# Substitutions in a minibinder against lipid A biosynthesis acyltransferase

The target was a lipid A biosynthesis acyltransferase from Chloroflexota.

Target sequence: MTTSRINLQTLTNSRFGVWLALAISKHTPPWLGYRIADFGAAITAARRHSPLVRALRANQWVISGGGLSEKELRRAVYEVLHQHTHGLYDFYHNLDRPQEVLRRTDFDPSFAGLFEQVKSGQHPALFLTPHTSNFDLAGRSLALRGLNFQVLSFPRPPSGYQLQNRIRTEVGIEVTPMGIEATQKAKQRLRSGGVVLTGLDRPLADARLRPRFFGRPAPLPVAYVHLALQCGVPMYVVACVSPRPHFYRLVCSPPIWPQPHPDRDSELLLNTEAVLAEAEKIIRAYPRQWAMFYPVWPEVQV

Starting binder: DDDDDELEEDEEDFEEDWERALKGYLEAVEDFYKAVKKNGDLSSKSIKFILKIFEIMAKMMIQLLKEFLEEMEEKKKK

In silico complex, binder last:
Amino acid sequence: MTTSRINLQTLTNSRFGVWLALAISKHTPPWLGYRIADFGAAITAARRHSPLVRALRANQWVISGGGLSEKELRRAVYEVLHQHTHGLYDFYHNLDRPQEVLRRTDFDPSFAGLFEQVKSGQHPALFLTPHTSNFDLAGRSLALRGLNFQVLSFPRPPSGYQLQNRIRTEVGIEVTPMGIEATQKAKQRLRSGGVVLTGLDRPLADARLRPRFFGRPAPLPVAYVHLALQCGVPMYVVACVSPRPHFYRLVCSPPIWPQPHPDRDSELLLNTEAVLAEAEKIIRAYPRQWAMFYPVWPEVQV
Amino acid sequence: DDDDDELEEDEEDFEEDWERALKGYLEAVEDFYKAVKKNGDLSSKSIKFILKIFEIMAKMMIQLLKEFLEEMEEKKKK
Repeated sequence: MTTSRINLQTLTNSRFGVWLALAISKHTPPWLGYRIADFGAAITAARRHSPLVRALRANQWVISGGGLSEKELRRAVYEVLHQHTHGLYDFYHNLDRPQEVLRRTDFDPSFAGLFEQVKSGQHPALFLTPHTSNFDLAGRSLALRGLNFQVLSFPRPPSGYQLQNRIRTEVGIEVTPMGIEATQKAKQRLRSGGVVLTGLDRPLADARLRPRFFGRPAPLPVAYVHLALQCGVPMYVVACVSPRPHFYRLVCSPPIWPQPHPDRDSELLLNTEAVLAEAEKIIRAYPRQWAMFYPVWPEVQV
Repeated sequence: DDDDDELEEDEEDFEEDWERALKGYLEAVEDFYKAVKKNGDLSSKSIKFILKIFEIMAKMMIQLLKEFLEEMEEKKKK
């Protein structure tokens, strides 16, 4: 077994990487843990030719409208990694500190009313989230505040998935990898007045449809539109943003009611693009907090 | 000529990135030393783990430098 390749993306996606993040958080106080996170961001950003850095460069270039110089792109990549690594420390360090999670999180007025409605079980909703800021900590804060919900997750290798899934289920989050069984559970939950959450911005390898995101076709999920239509529930873009270091705020869009359309492909595309337009507003407000380490527009190389 | 300018920009960009990583490493080591001197801020087990992390961090910096030097050698072969 070779140990010559250690990078942030490999660590976050493996059982060893999750264990290492837990071990660092257990053995370091924040003043040291943040120093280690600073180093991790710097060393990762310096690997200019890595797939991770190339994806971040391309994504940041697109969302800027093509307006970033080379120096600005390099800075943007570092800033995304800095925010993400600090968020990872905050998440893992506070897994056994629920009061600290509550102190470090709040709700924007846009989300506070919706939260009380969905917590009561009287308002079924599909939450669609961009991977912004500390989305894992934000999800944990919802569970700690008493929301019961199901996550439709992107399928992952079993080694990393099992440990992260245990972390989530310990606070009552039902994590289900996408598939027929997870979709059936999601329909049942929505029809019973519950909440289902899924990501909106992870690119797919074999997407047949390509909704426009930031004005460009992107291979993004559209299937959640079917779920919303079949269950007759509103969609909301719900996101974590960080208005200041190490503090995390949940925001949301107005309700997006799925619109039926006689053409099946147009139905998926138009409704998905309505969702993506709301996600664009949030990402434009906090572009360096968009933690997307996969190329959303694979044809863009900068 | 354009090839020489590109190599100089690559070296300047690497130097900036390397120095940021080096600064982060040195600051972490300095803060750790201060905490060890305070006695009681960190357990024995935590001290051993953190020293191992510093070793890994140093190896990552050396590996980054090796990769950059190899990249520069490949560009000069053109």

All structures and effects on binding described here were predicted computationally, not measured in a laboratory.

## 1. F32N

The F32N mutant ranked far lower than the starting design, which remained the baseline. Phe32, in binder helix 1, had only grazed target Trp31 and Leu32, yet with asparagine there the binder could not be placed reliably. Such slight contacts did not explain the loss; the aromatic ring may have supported the binder's own fold.

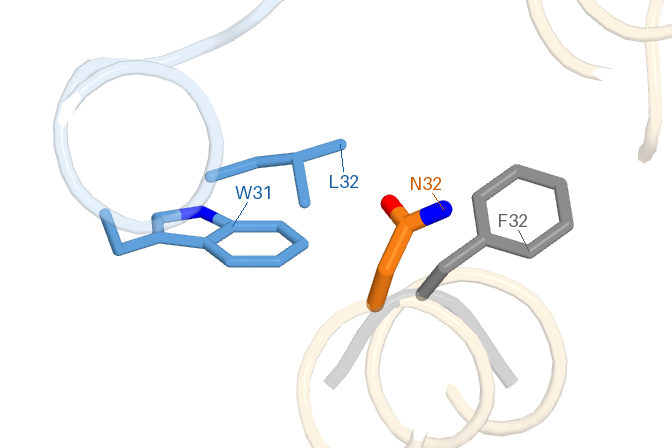
F32N overlaid on the baseline pose, with the old side chain in gray, the new one in orange, and target Trp31 and Leu32 in blue. Only one of the repeated predictions is pictured each time, with dashes for its possible hydrogen bonds; the description keeps to bonds found in a majority of the models.

## 2. G24K

G24K was expected to enhance affinity and became the baseline. Gly24 in binder helix 1 had no consistent target contact, whereas lysine lay against target Asp38 and Phe39. Its long aliphatic stem probably covered aromatic surface that glycine could not reach, and its charge may have suited the aspartate, although no salt bridge appeared. Elsewhere, target Arg48 gained contact with binder Phe68 and lost its salt bridge to binder Asp10.

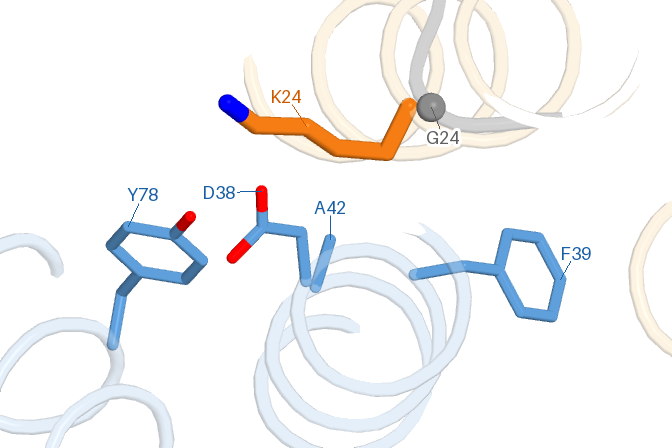
G24K with target Asp38, Phe39, Ala42 and Tyr78.

## 3. Y25Q/D31A/M57L/E71L

The combination Y25Q/D31A/M57L/E71L was predicted to be severely damaging and was discarded. In the baseline, binder Tyr25 and Met57 met target Phe39 from different helices, while binder Asp31 and Glu71 formed salt bridges with target Arg35 and Arg48, respectively. The mutant gave no dependable binding geometry. Loss of either packing or charge pairing could have contributed, but no single substitution could be blamed from this result.

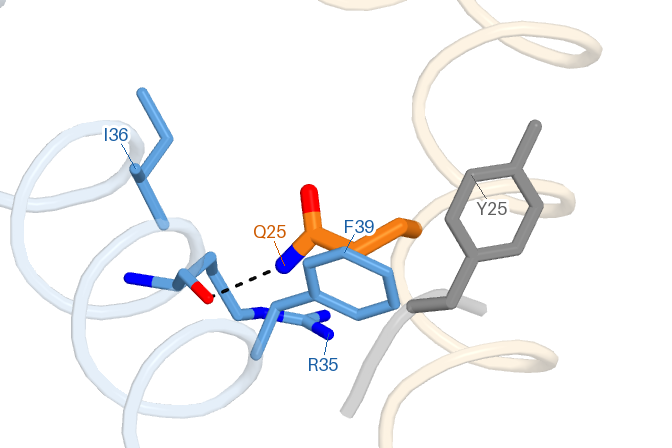
Y25Q with target Arg35, Ile36 and Phe39.

## 4. D13Y

D13Y was predicted to be tolerated, without a gain, and the baseline stood. Asp13 in binder helix 1 formed a salt bridge with target Arg74 but lay near the similarly charged target Glu70. Tyrosine rested against both and made a backbone hydrogen bond with Arg74. These contacts and the relief of repulsion may have offset the lost salt bridge.

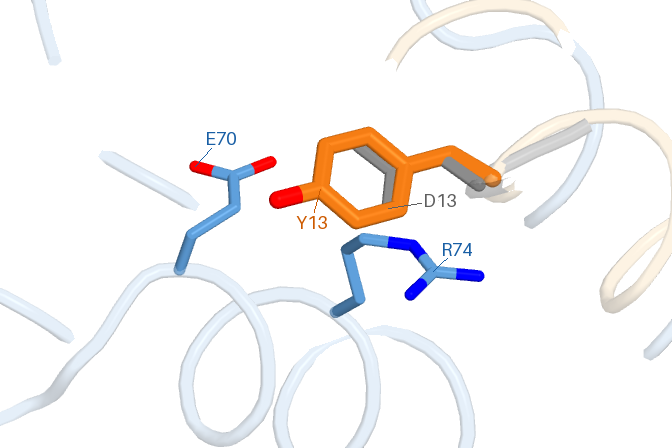
D13Y beside target Glu70 and Arg74.

## 5. A21P

With A21P the modelled interaction got weaker, so alanine was retained. Ala21 in binder helix 1 touched target Ala42 and Ile43, and proline also reached target Phe39 and Ala46. However, binder Asp13 lost its packing and salt bridge with target Arg74. Proline lacks the amide hydrogen used in helical hydrogen bonding, so backbone distortion probably outweighed the added contact.

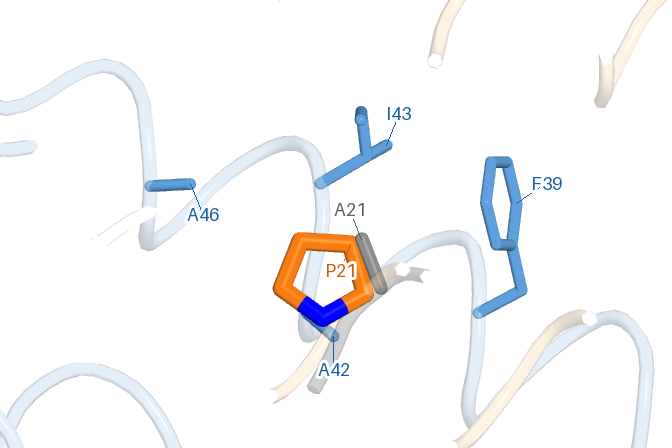
A21P with target Phe39, Ala42, Ile43 and Ala46.

## 6. K45G

K45G left the prediction essentially unchanged and was not kept. Neither lysine nor glycine at this position in binder helix 2 engaged the target consistently, which fitted the neutral result.

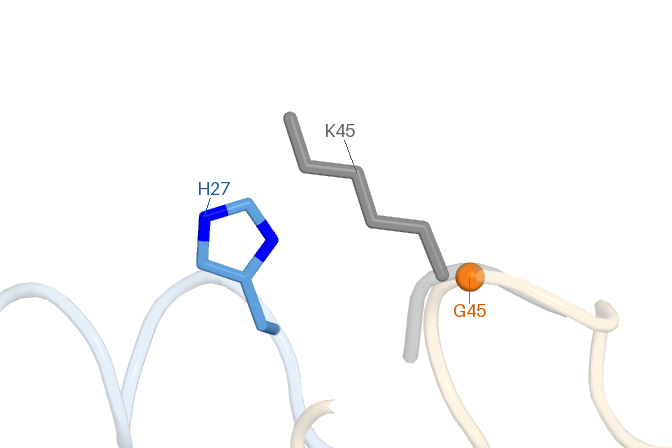
K45G shown with target His27.

## 7. D13Y/A21V/D31A/K38Q

The D13Y/A21V/D31A/K38Q mutant came out ahead in the prediction, and all four helix 1 substitutions entered the baseline. Binder Val21 kept the contacts with target Ala42 and Ile43 and added Phe39, while preserving the amide hydrogen that proline lacked. Binder Ala31 sat against target Trp31, Leu32 and Arg35, although that arginine lost its salt bridges to binder positions 27 and 31.

Binder Tyr13 again lay against target Glu70 and Arg74, and binder position 38 had no lasting contact before or after. Improved nonpolar packing was a plausible cause of the gain. Only D13Y had been tested alone, with a neutral result, so the credit could not be assigned to one substitution.

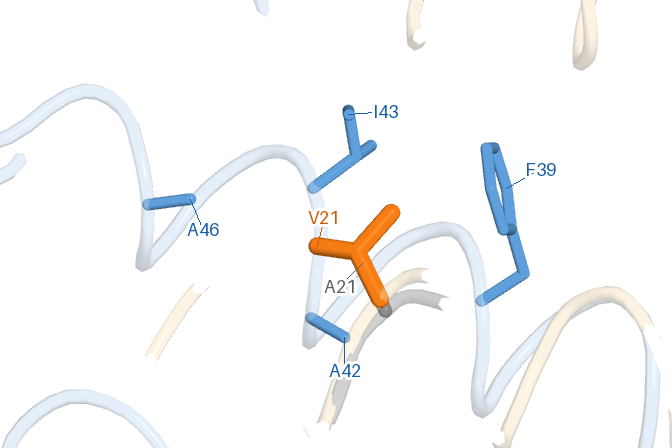
A21V with target Phe39, Ala42, Ile43 and Ala46.

## 8. F49L

F49L ranked about level with the baseline and was not adopted. Phe49 in binder helix 2 covered target Ala23, Ile24 and His27. Leucine kept His27 and exchanged the others for target Trp19, suggesting that this patch could accommodate different hydrophobic shapes.

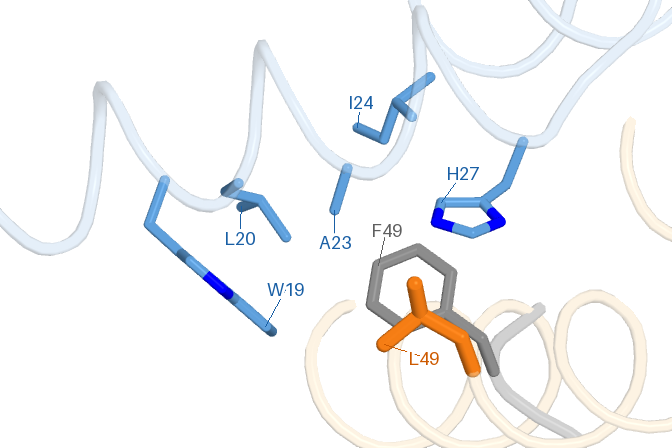
F49L with target Trp19, Leu20, Ala23, Ile24 and His27.

## 9. N39V

N39V was expected to reduce affinity sharply and was rejected. Asn39, in the loop between the binder helices, had no persistent target contact, yet the mutant yielded no credible complex. The contacts did not account for this. Asparagine can adopt turn conformations that β-branched valine disfavors, so the loop may no longer have aligned the helices.

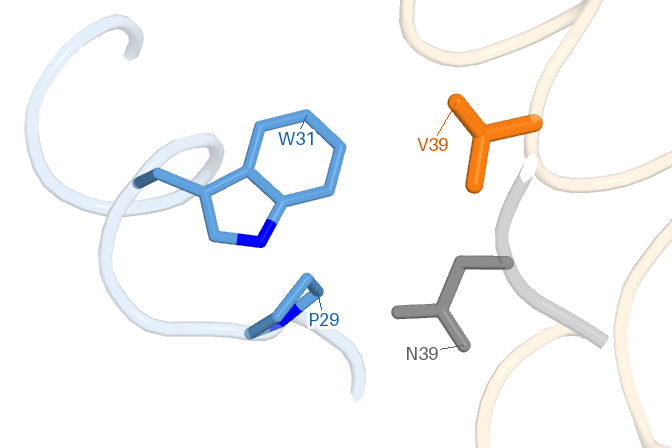
N39V overlaid on the baseline pose, with target Pro29 and Trp31.

## 10. Y25Q

On its own, Y25Q came out far behind in the prediction, and tyrosine was retained. Tyr25 in binder helix 1 had leaned against target Phe39; with glutamine, the binder's placement became uncertain. A flexible polar amide probably could not replace the ring, either against the target or within the binder. This substitution might therefore have sufficed to cause the loss in mutant 3.

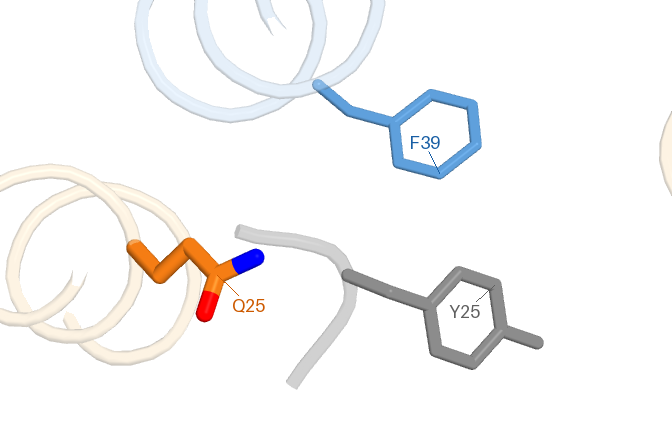
Y25Q overlaid on the baseline pose, with target Phe39.

## 11. D10A/V21A/A35E/M61L

D10A/V21A/A35E/M61L ranked lower and was not carried forward. Binder Ala10 could not reproduce the salt bridge that Asp10 made with target Arg48 in this baseline, and binder Ala21 fell short of target Phe39. Binder Glu35 and Leu61 preserved contact with target Trp31 and Phe39, respectively. Elsewhere, some hydrophobic contacts were gained, but binder Ser46 lost its hydrogen bond to target His27. The result was compatible with a benefit from Val21 but did not isolate it.

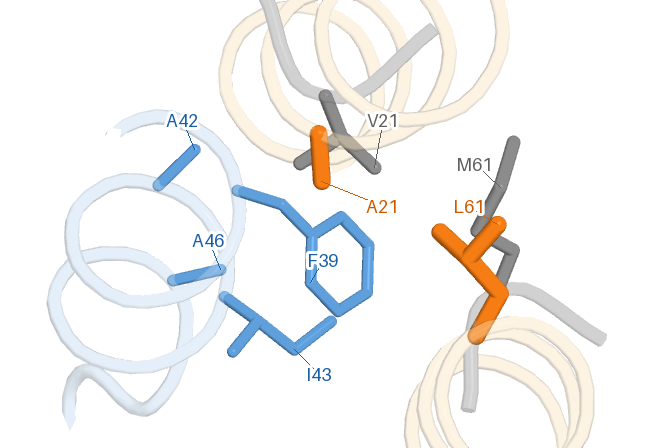
V21A and M61L with target Phe39, Ala42, Ile43 and Ala46.

## 12. K24Q/F32T/M57F/E67D

The modelled interaction became much weaker with K24Q/F32T/M57F/E67D, leaving the baseline in place. Binder Lys24 had spanned target Asp38, Phe39 and Ala42, while binder Phe32 and Met57 touched target Leu32 and Phe39, respectively. Binder Glu67 had formed a salt bridge with target Arg47. No reliable arrangement emerged for the mutant. Replacing Phe32 with a small polar residue recalled F32N, but any of the substitutions could have contributed.

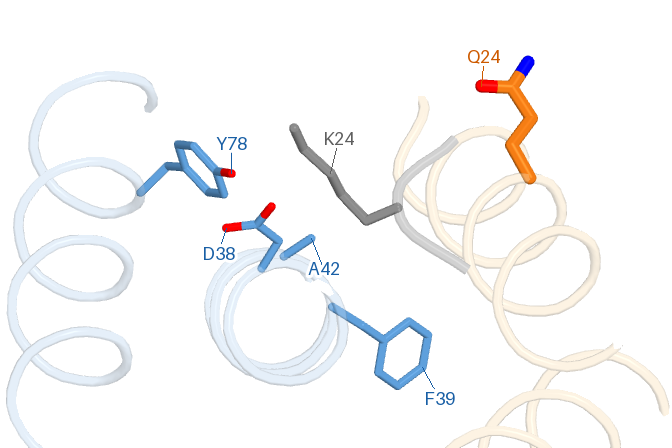
K24Q overlaid on the baseline pose, with target Asp38, Phe39, Ala42 and Tyr78.

## 13. I53L

I53L had no clear effect on predicted affinity and was not kept. Leucine in binder helix 2 maintained the contact that isoleucine made with target Ile24 and also reached target Ile36. The two similarly sized hydrophobic residues appeared interchangeable here.

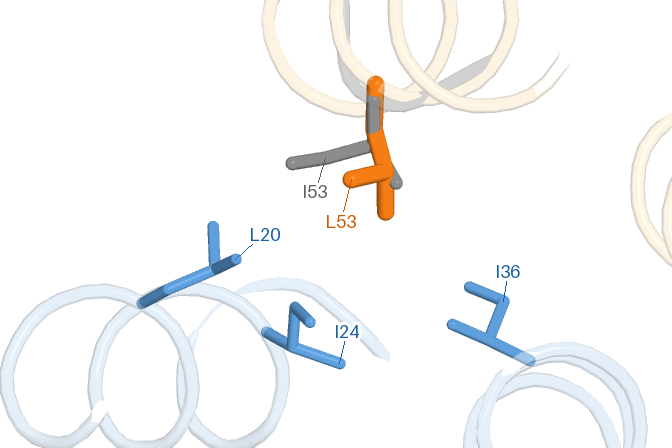
I53L with target Leu20, Ile24 and Ile36.

## 14. S44E

S44E was predicted to be neutral, and the baseline was unchanged. Neither serine nor glutamate near the start of binder helix 2 held a target contact, so the added charge probably faced solvent.

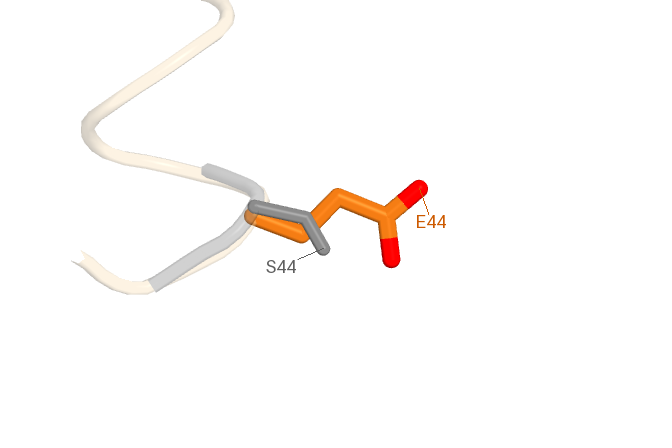
S44E, with no target residue close enough to be drawn.

## The best design and what the predictions favored

Mutant 7 was the best design overall. It carried D13Y/A21V/G24K/D31A/K38Q relative to the starting binder, ranked higher than that binder, and had a confidently predicted interface.

Final binder: DDDDDELEEDEEYFEEDWERVLKKYLEAVEAFYKAVKQNGDLSSKSIKFILKIFEIMAKMMIQLLKEFLEEMEEKKKK

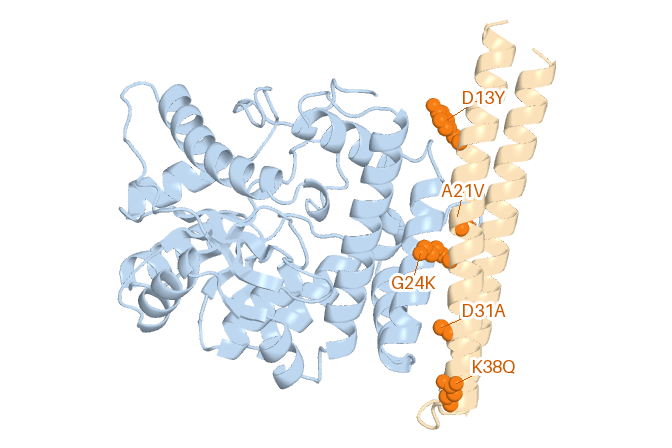
The final complex, with the target in pale blue, the binder in pale orange, and side chains that differ from the start as orange spheres.

The predictions favored a largely hydrophobic two-helix face centered on target Phe39, which was surrounded by binder Val21, Lys24, Tyr25, Met57 and Met61. Single substitutions supported lysine over glycine at binder position 24, and aromatic residues over polar amides at 25 and 32. Compact nonpolar residues, Val21 and Ala31, were favored only as part of a combination. Binder positions 49 and 53 each accepted leucine in place of another hydrophobic residue.

Polar contacts bordered this face. Binder Asp10, Glu16 and Glu67 paired with target Arg48, Arg74 and Arg47, respectively, and binder Ser46 hydrogen-bonded to target His27, although none of these positions was tested alone. The predictions argued against proline at binder position 21, valine in place of the binder's loop Asn39, and smaller polar replacements for its Tyr25 or Phe32.